# Interface changes in a minibinder against cyclic pyranopterin monophosphate synthase

The target is bacterial cyclic pyranopterin monophosphate synthase.

Target sequence: MLTHFNEQQRARMVDVSHKEPTERTAVAKSRVVMKPATLQTIEQGKISKGDVLAVAQVAGVMAAKKTSELIPMCHPIFTTGVDLAFEKTADDTIEIKATVKTVGVTGVEMEALTAATAAALTIYDMCKSVDPDMVIGPTYLVRKTGGKSGDYVRTPEKG

Starting binder sequence: VDRLGYGSFGGLMTDEDFLALIRRLERQYAENAAAGLPDPAFDRRMARELREAARWVERLILARR

Backbone model:
């Protein structure tokens, strides 16, 4: 039986019934580029829709936990930990780092990517009335560990 | 690189930590709505959505027992 084929065959979930549970971790990043004035407004807590980063944190964690509802080929997963970190990396840029952990038979890279993306979308949504030109991205996997096929670590790019 | 004050809570957030965060935000929006600032209809809606999220997380916690 073939899985993930796109040559006139339907997508199928990978059968994981034989795998042993392990601790699995994934880290993903995204970012939002905005006007420096918009970032200052977020820092000062003056966005009219409230605490932007706290709401983005909630959205990211919810998205990680609901990833199988959005990505049809992902198995439902009980996450044992989720972290969203926000950093100002330039006067116009908020970087988002999502870390997801589980004990299970499948990795959590999709959960980490979804969390980072949902947090970025939430920042955009709450600030779009004052800065519709914000840019989300790139979004990418930084690291995953705990699978039997070995770890993934993204090679850093300069800059 | 400046941290923005949100992120790790001494490690990864458990479901119980997350529930506490949601409940804190719900209270903030409910208090803003009661004070009439700045948009009480929006603040009431946000508080309601955060309440529903809290209920969902409570069900996750119960399901793990």

Nothing here is measured in a laboratory; every structure and outcome is a computed prediction.

## Along the edges of the interface

According to the model, F42W likely has no effect on binding. F42, in the binder's second helix, rests against target loop residue K49. Tryptophan keeps that contact and adds a hydrogen bond to the K49 backbone, while binder Y29 also meets K49. These additions bring no evident benefit, and the starting design remains the current lead.

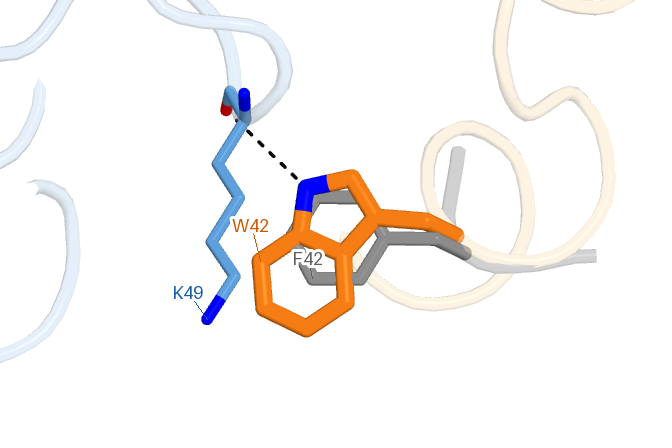
F42W beside target K49, with the old side chain in gray, the new one in orange and the target in blue. The close-ups each come from a single predicted structure, whose polar contacts are dashed; a bond that most other predictions lack is treated as absent in the text.

The binder bearing V1D+G7L+L21Y is predicted to engage the target less tightly than the current lead does. In the N-terminal loop, V1 lies against target E87, so aspartate there brings like charges together, while L7 only grazes target Q57. In the first helix, Y21 keeps the leucine's contacts with target Q57 and V58 and adds a hydrogen bond to Q57, but binder Y29 loses its bond to the target K49 backbone. Repulsion and the lost bond are plausible causes, though no change is isolated.

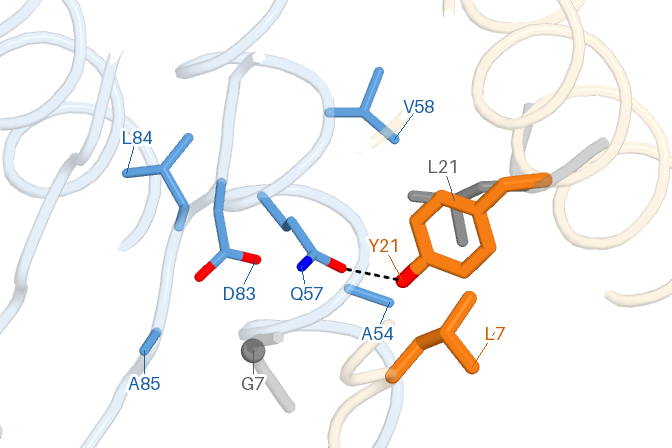
L21Y and G7L with target A54, Q57, V58 and D83 to A85.

In a word, the prediction for L60K is worse. L60, late in the second helix, only brushes target K65 and F78, yet with lysine there the binder cannot be placed reliably. A positive charge near target K65 may be unfavorable, or the leucine may support the binder's own fold.

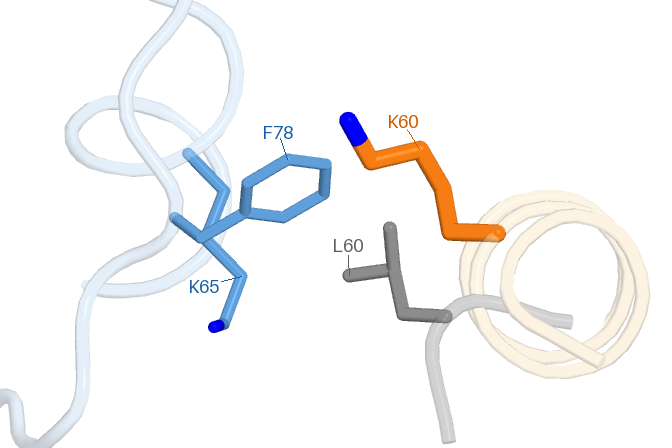
L60K near target K65 and F78.

## The helical face over target A54 to M62

The model suggests that F18E+L21Q+Y29F likely diminishes binding. All three positions lie in the first helix: F18 covers target V58, V61 and M62, L21 meets target Q57 and V58, and Y29 hydrogen-bonds to the target K49 backbone. The variant has no dependable bound arrangement. Placing charged and polar groups on a nonpolar patch is probably costly, but that cannot be separated from losing the tyrosine hydroxyl.

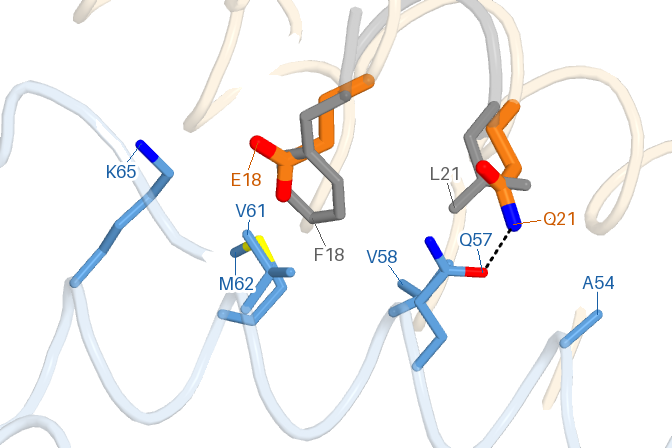
F18E and L21Q with target A54, Q57, V58, V61, M62 and K65.

With L25F, the binder is expected to hold the target far less tightly than the current lead does. L25 sits in the first helix against target A54, and with phenylalanine the binder's position becomes uncertain. Both side chains are hydrophobic, so shape is the likely problem: a rigid ring may not fit where the helices approach closely.

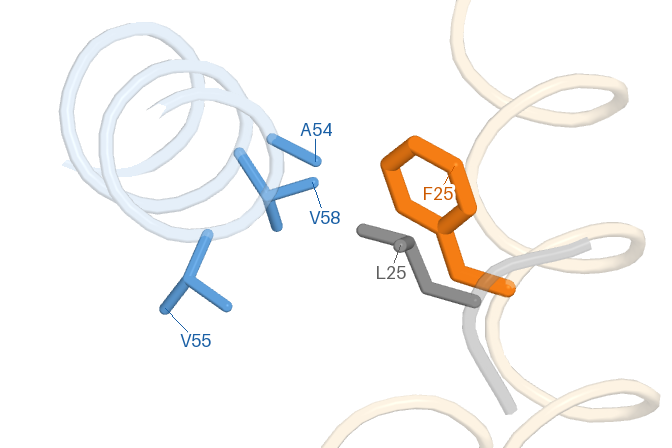
L25F facing target A54, V55 and V58.

The computed verdict on L21I+I22T+A53P is worse. L21 and I22 both contact target V58, and A53, in the second helix, touches target M62. No reliable complex emerges to show the new contacts. Proline tends to break helices and threonine reduces nonpolar surface, so either could disturb this face. The starting design is still the current lead.

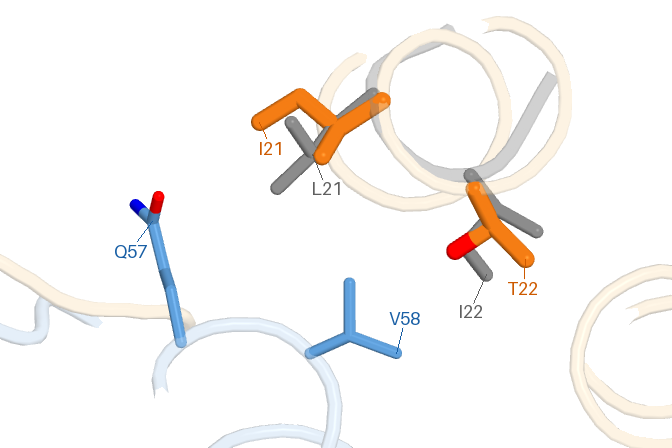
L21I and I22T near target Q57 and V58, with the variant laid onto the earlier design's pose.

## The N-terminal loop and the first helix

By the model's account, D2N+M13L likely leaves binding unchanged. These loop positions form backbone hydrogen bonds with target K88 and V82, respectively, and the bonds persist, with N2 also leaning on K88. Main-chain pairing can survive a change of side chain, which may explain the tolerance. Neither change is kept.

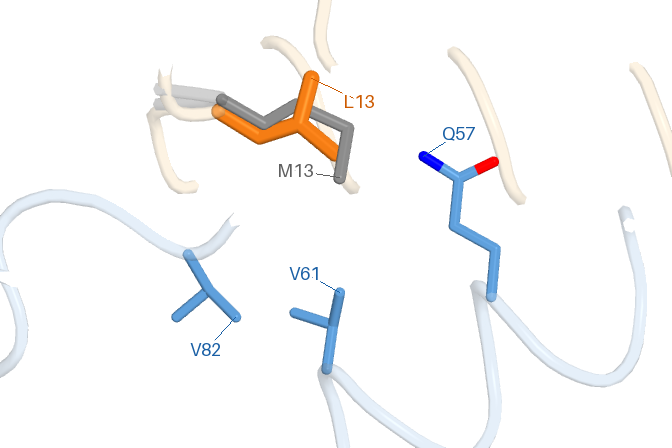
M13L with target Q57, V61 and V82.

The binder carrying G7N+N32R is predicted to engage the target far more tightly than the current lead does. N32, in the first helix, has no steady partner, whereas the longer arginine hydrogen-bonds to the backbone of target S48. Loop position 7 only skims the target before and after. Elsewhere, binder L25 gains contact with target V55, and binder Y29 settles against target K49 and bonds to the D51 backbone.

The helix appears better seated against the target's S48 to D51 loop, although the credit cannot be divided between the changes. Both are carried forward in the new current lead.

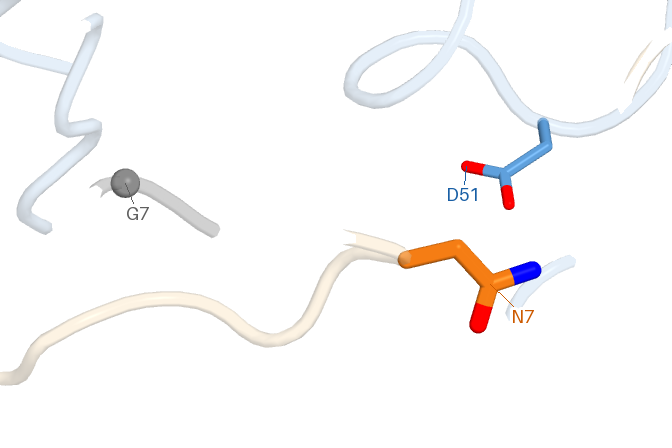
G7N with target D51, with the old binder laid onto the new pose.

Put in a word, L21I+L25T+Y29F is modelled as worse. I21 and T25 barely reach the target helix, where the leucines lie against A54, V55, Q57 and V58. F29 still meets target V55 but, lacking a hydroxyl, loses the bonds to the K49 and D51 backbone. Looser packing and lost hydrogen bonds could both contribute, and a new contact between binder L50 and target V58 does not compensate.

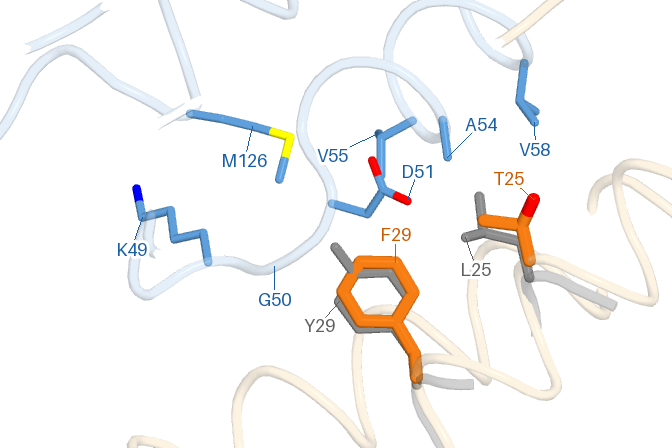
Y29F and L25T with target K49 to D51, A54, V55, V58 and M126.

## The second helix and the loops

The model indicates that A53Y likely enhances binding. Alanine at this second-helix position reaches only target M62, while tyrosine spans both M62 and V58. The ring probably fills spare room over the hydrophobic patch that binder F18 also covers. Made alone, this change accounts for the gain, and it joins the current lead.

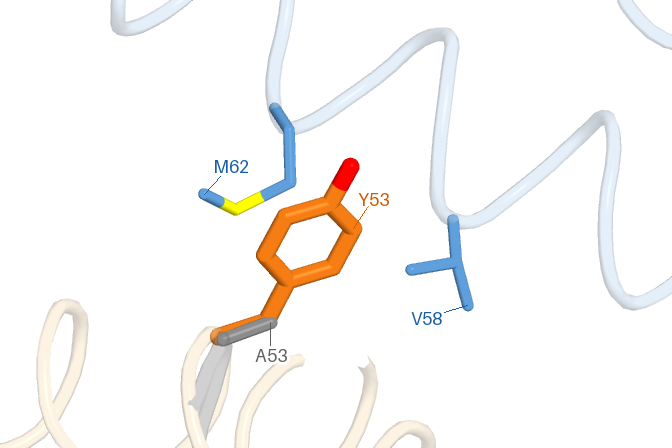
A53Y against target V58 and M62.

The binder with M13L alone is expected to engage the target about as tightly as the current lead does. Leucine keeps the backbone bond to target V82 but gives up the methionine's contact with target Q57, and binder V1 loses touch with target T89. Those contacts seem to matter little. Methionine stays.

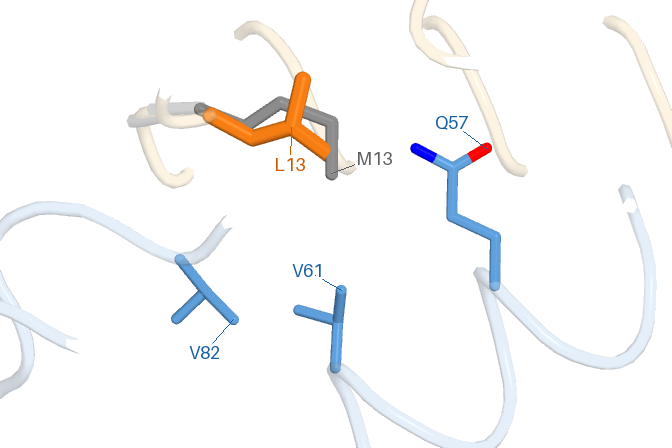
M13L beside target Q57, V61 and V82.

The one-word prediction for G5Y+M13L+P38D is neutral. Where G5 scarcely meets target F86, Y5 lies against target L53, A54, Q57 and F86, hydrogen-bonds to Q57 and pairs with the F86 backbone. L13 retains its bond to target V82, and loop residue D38 touches target S48 as the proline does. Binder L21, however, loses contact with target Q57 and V58. Gains and losses may cancel, and the variant is set aside.

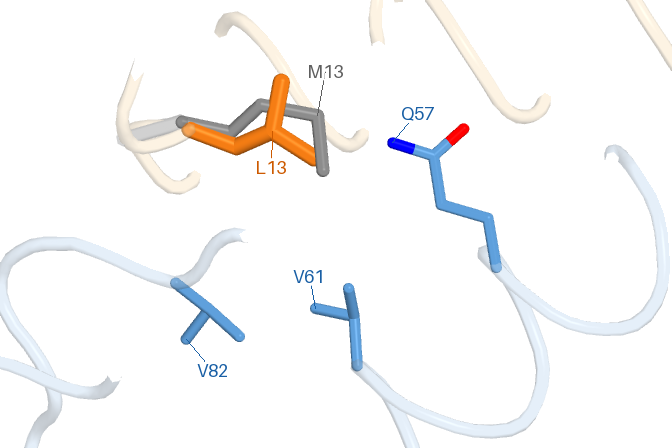
The M13L change of this variant, with target Q57, V61 and V82.

Going by the model, D2N+G5Y+S8P likely strengthens binding. Y5 again covers target L53, A54, Q57 and F86, this time without the loss at binder L21. N2 keeps the backbone bond to target K88 and adds contact with that residue. P8, like the serine, has no steady partner, though it may stiffen the loop. The added aromatic surface is a plausible contributor, but G5Y and D2N each also occur in a neutral variant, so the gain belongs to the combination. All three changes enter the current lead.

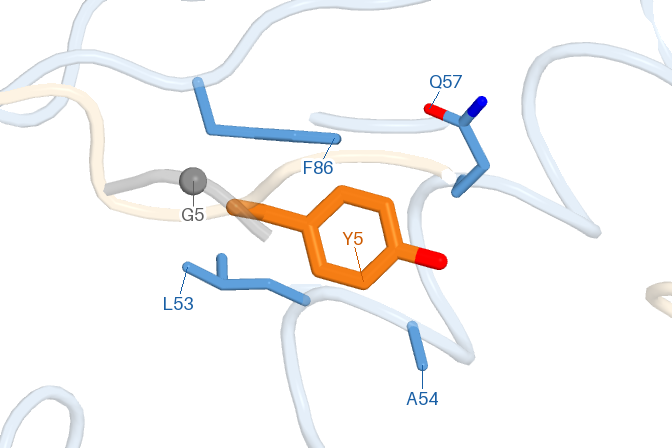
G5Y among target L53, A54, Q57 and F86.

The binder bearing R3K+F42Q is computed to hold the target about as tightly as the current lead does. Loop position 3 only grazes target F86 and E87 with either side chain, Q42 preserves the contact with target K49, and binder R64 gains a bond to the target T79 backbone. Together with F42W, this suggests that position 42 is permissive. Neither change is adopted.

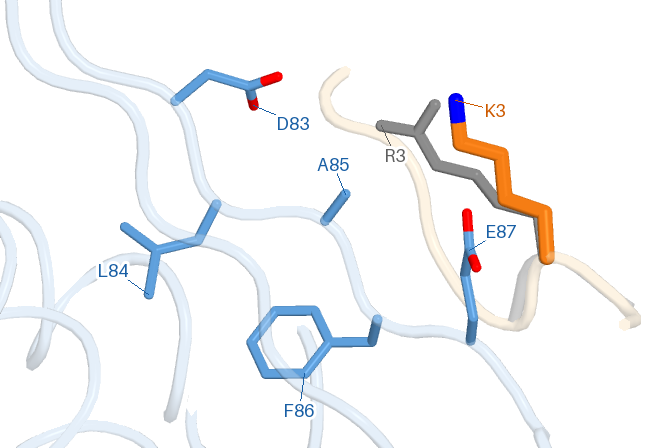
R3K alongside target D83 to E87.

## Around target V55, K65 and V82

In short, the prediction for D15W+M46F+A63V is far worse. D15, in the first helix, forms a salt bridge with target K65. In the second helix, M46 rests on target V55 and A63 has no steady target contact. The variant cannot be positioned with confidence. Tryptophan cannot form the salt bridge and phenylalanine may crowd V55, but their shares of the loss are unknown.

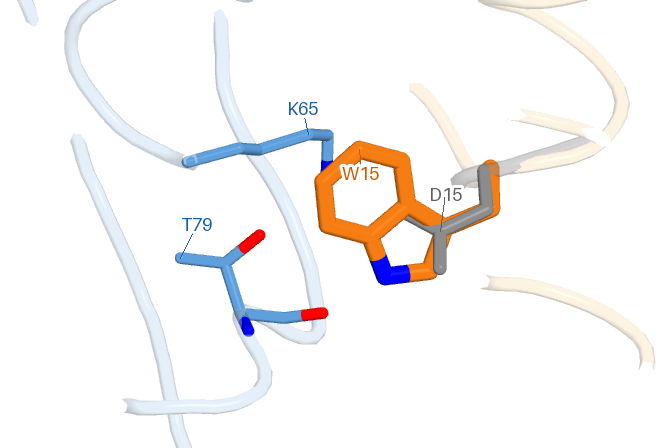
D15W near target K65 and T79, with the variant laid onto the earlier design's pose.

From the model's results, L12W+M13S+Y29F likely diminishes binding greatly. W12 stays on the target strands at G81, T99 and K101 but trades V82 for V100. S13 loses the backbone bond to target V82 and the contact with Q57, while F29 again lacks the bonds to target K49 and D51. Loosening separate anchors at once may explain the size of the drop.

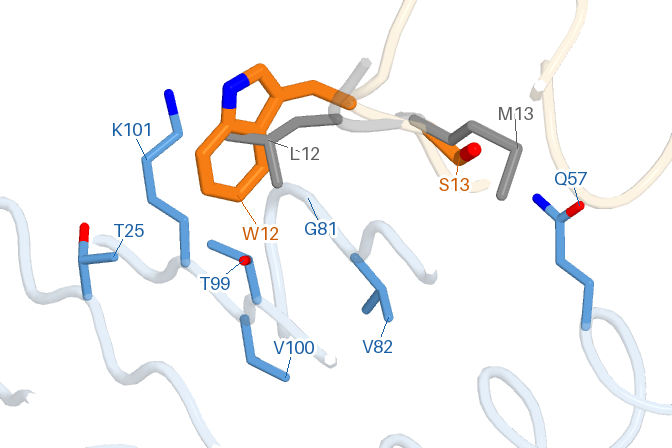
L12W and M13S with target Q57, G81, V82 and T99 to K101.

With F18M+M46I, the binder is predicted to engage the target far less tightly than the current lead does. M18 still reaches target V61 and K65 but no longer covers V58 and M62, and I46 loses the methionine's contact with target V55. Binder V57 picks up target M62, while binder L60 leaves target F78. Both replacements are hydrophobic, which suggests that reach and shape matter as well as nonpolar character.

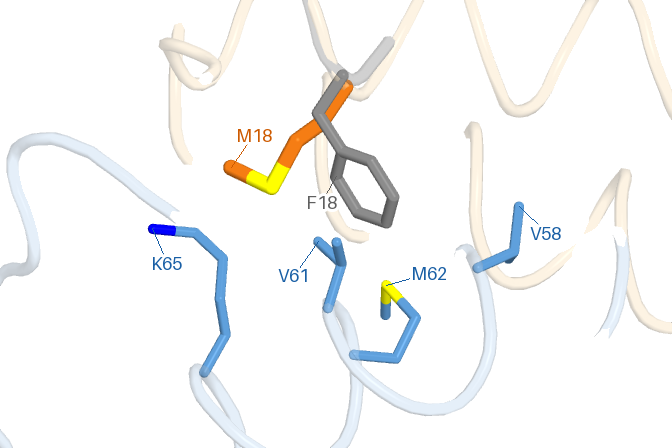
F18M over target V58, V61, M62 and K65.

Summed up in a word, the modelled effect of M13Y is worse. Tyrosine keeps the backbone bond to target V82 and the contact with Q57, and adds a hydrogen bond to Q57 and contact with target V61. The contacts do not explain the decline. Since leucine is tolerated here, the bulkier ring may strain the loop.

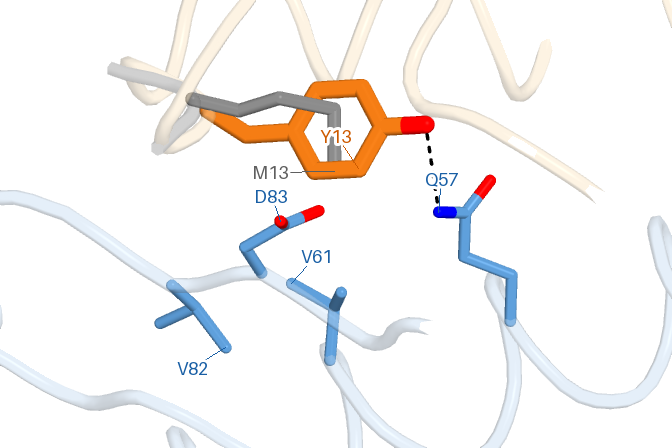
M13Y with target Q57, V61, V82 and D83.

According to the model, L12V+Y29R+R59E likely weakens binding. The shorter V12 no longer reaches target T99. R29 keeps a bond to the target K49 backbone but loses the bond to D51 and the ring's packing against K49, G50 and V55. Binder I22 and L25 also part from target V58 and V55, respectively. Position 59, in the second helix, has no steady target contact either way, so the losses at 12 and 29 are the likelier causes. The current lead stands.

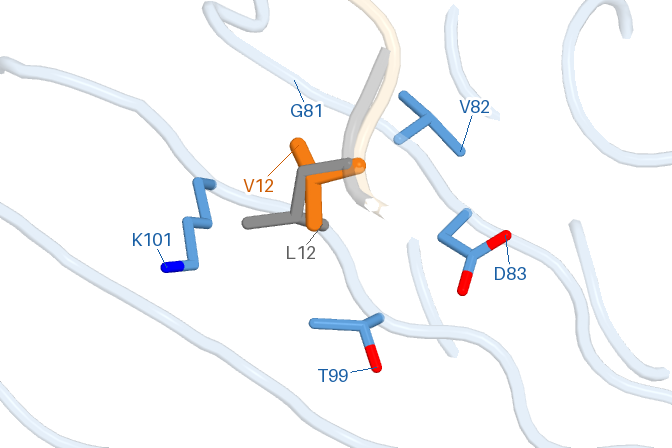
L12V with target G81, V82, D83, T99 and K101.

## The interface as a whole

The best design carries D2N+G5Y+G7N+S8P+N32R+A53Y. Its interface is modelled with confidence, and it is predicted to bind far better than the starting design.

Final binder sequence: VNRLYYNPFGGLMTDEDFLALIRRLERQYAERAAAGLPDPAFDRRMARELREYARWVERLILARR

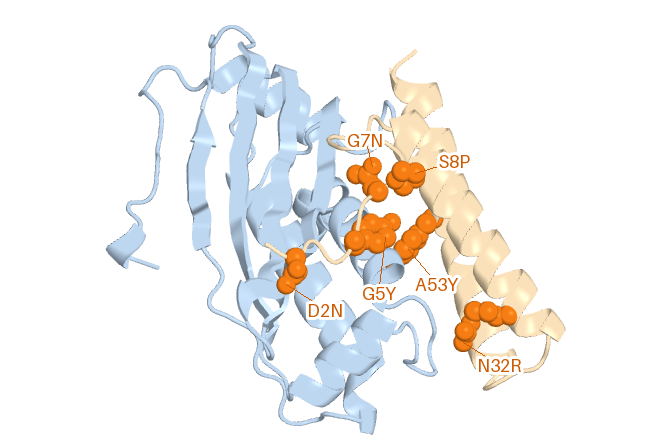
The final complex, with the target in pale blue, the binder in pale orange and the side chains that differ from the start as orange spheres.

The predictions favor a closely fitted hydrophobic face over the target helix from A54 to M62. Binder F18, L21, I22, L25, M46, Y53 and W56 supply it, with D15 pairing with target K65 at its edge. Size has to suit the position: a ring helps at 53, where tyrosine replaces alanine, but is strongly disfavored at 25, where phenylalanine replaces leucine.

At the target's S48 to D51 loop, they favor side chains that donate hydrogen bonds to the backbone, namely tyrosine at binder position 29 and arginine at 32. Every variant replacing Y29 fares worse, although each includes other changes, and R32 arrives only together with N7, which bonds to target D83 in the final complex.

Along the target strands, the favored binder pairs its backbone at positions 2, 4 and 13 with target K88, F86 and V82, while L4, Y5 and L12 add packing. Position 13 accepts methionine or leucine but does less well with tyrosine, and position 42 tolerates aromatic or polar side chains.

The predictions disfavor lysine at binder position 60, along with combinations that put an acid beside target E87, proline at position 53 or polar residues at 18, 21, 22 and 25, or that replace D15 or M46. Extra contacts alone do not ensure better predicted binding; the favored variants add them while keeping the hydrophobic face and the backbone hydrogen bonds intact.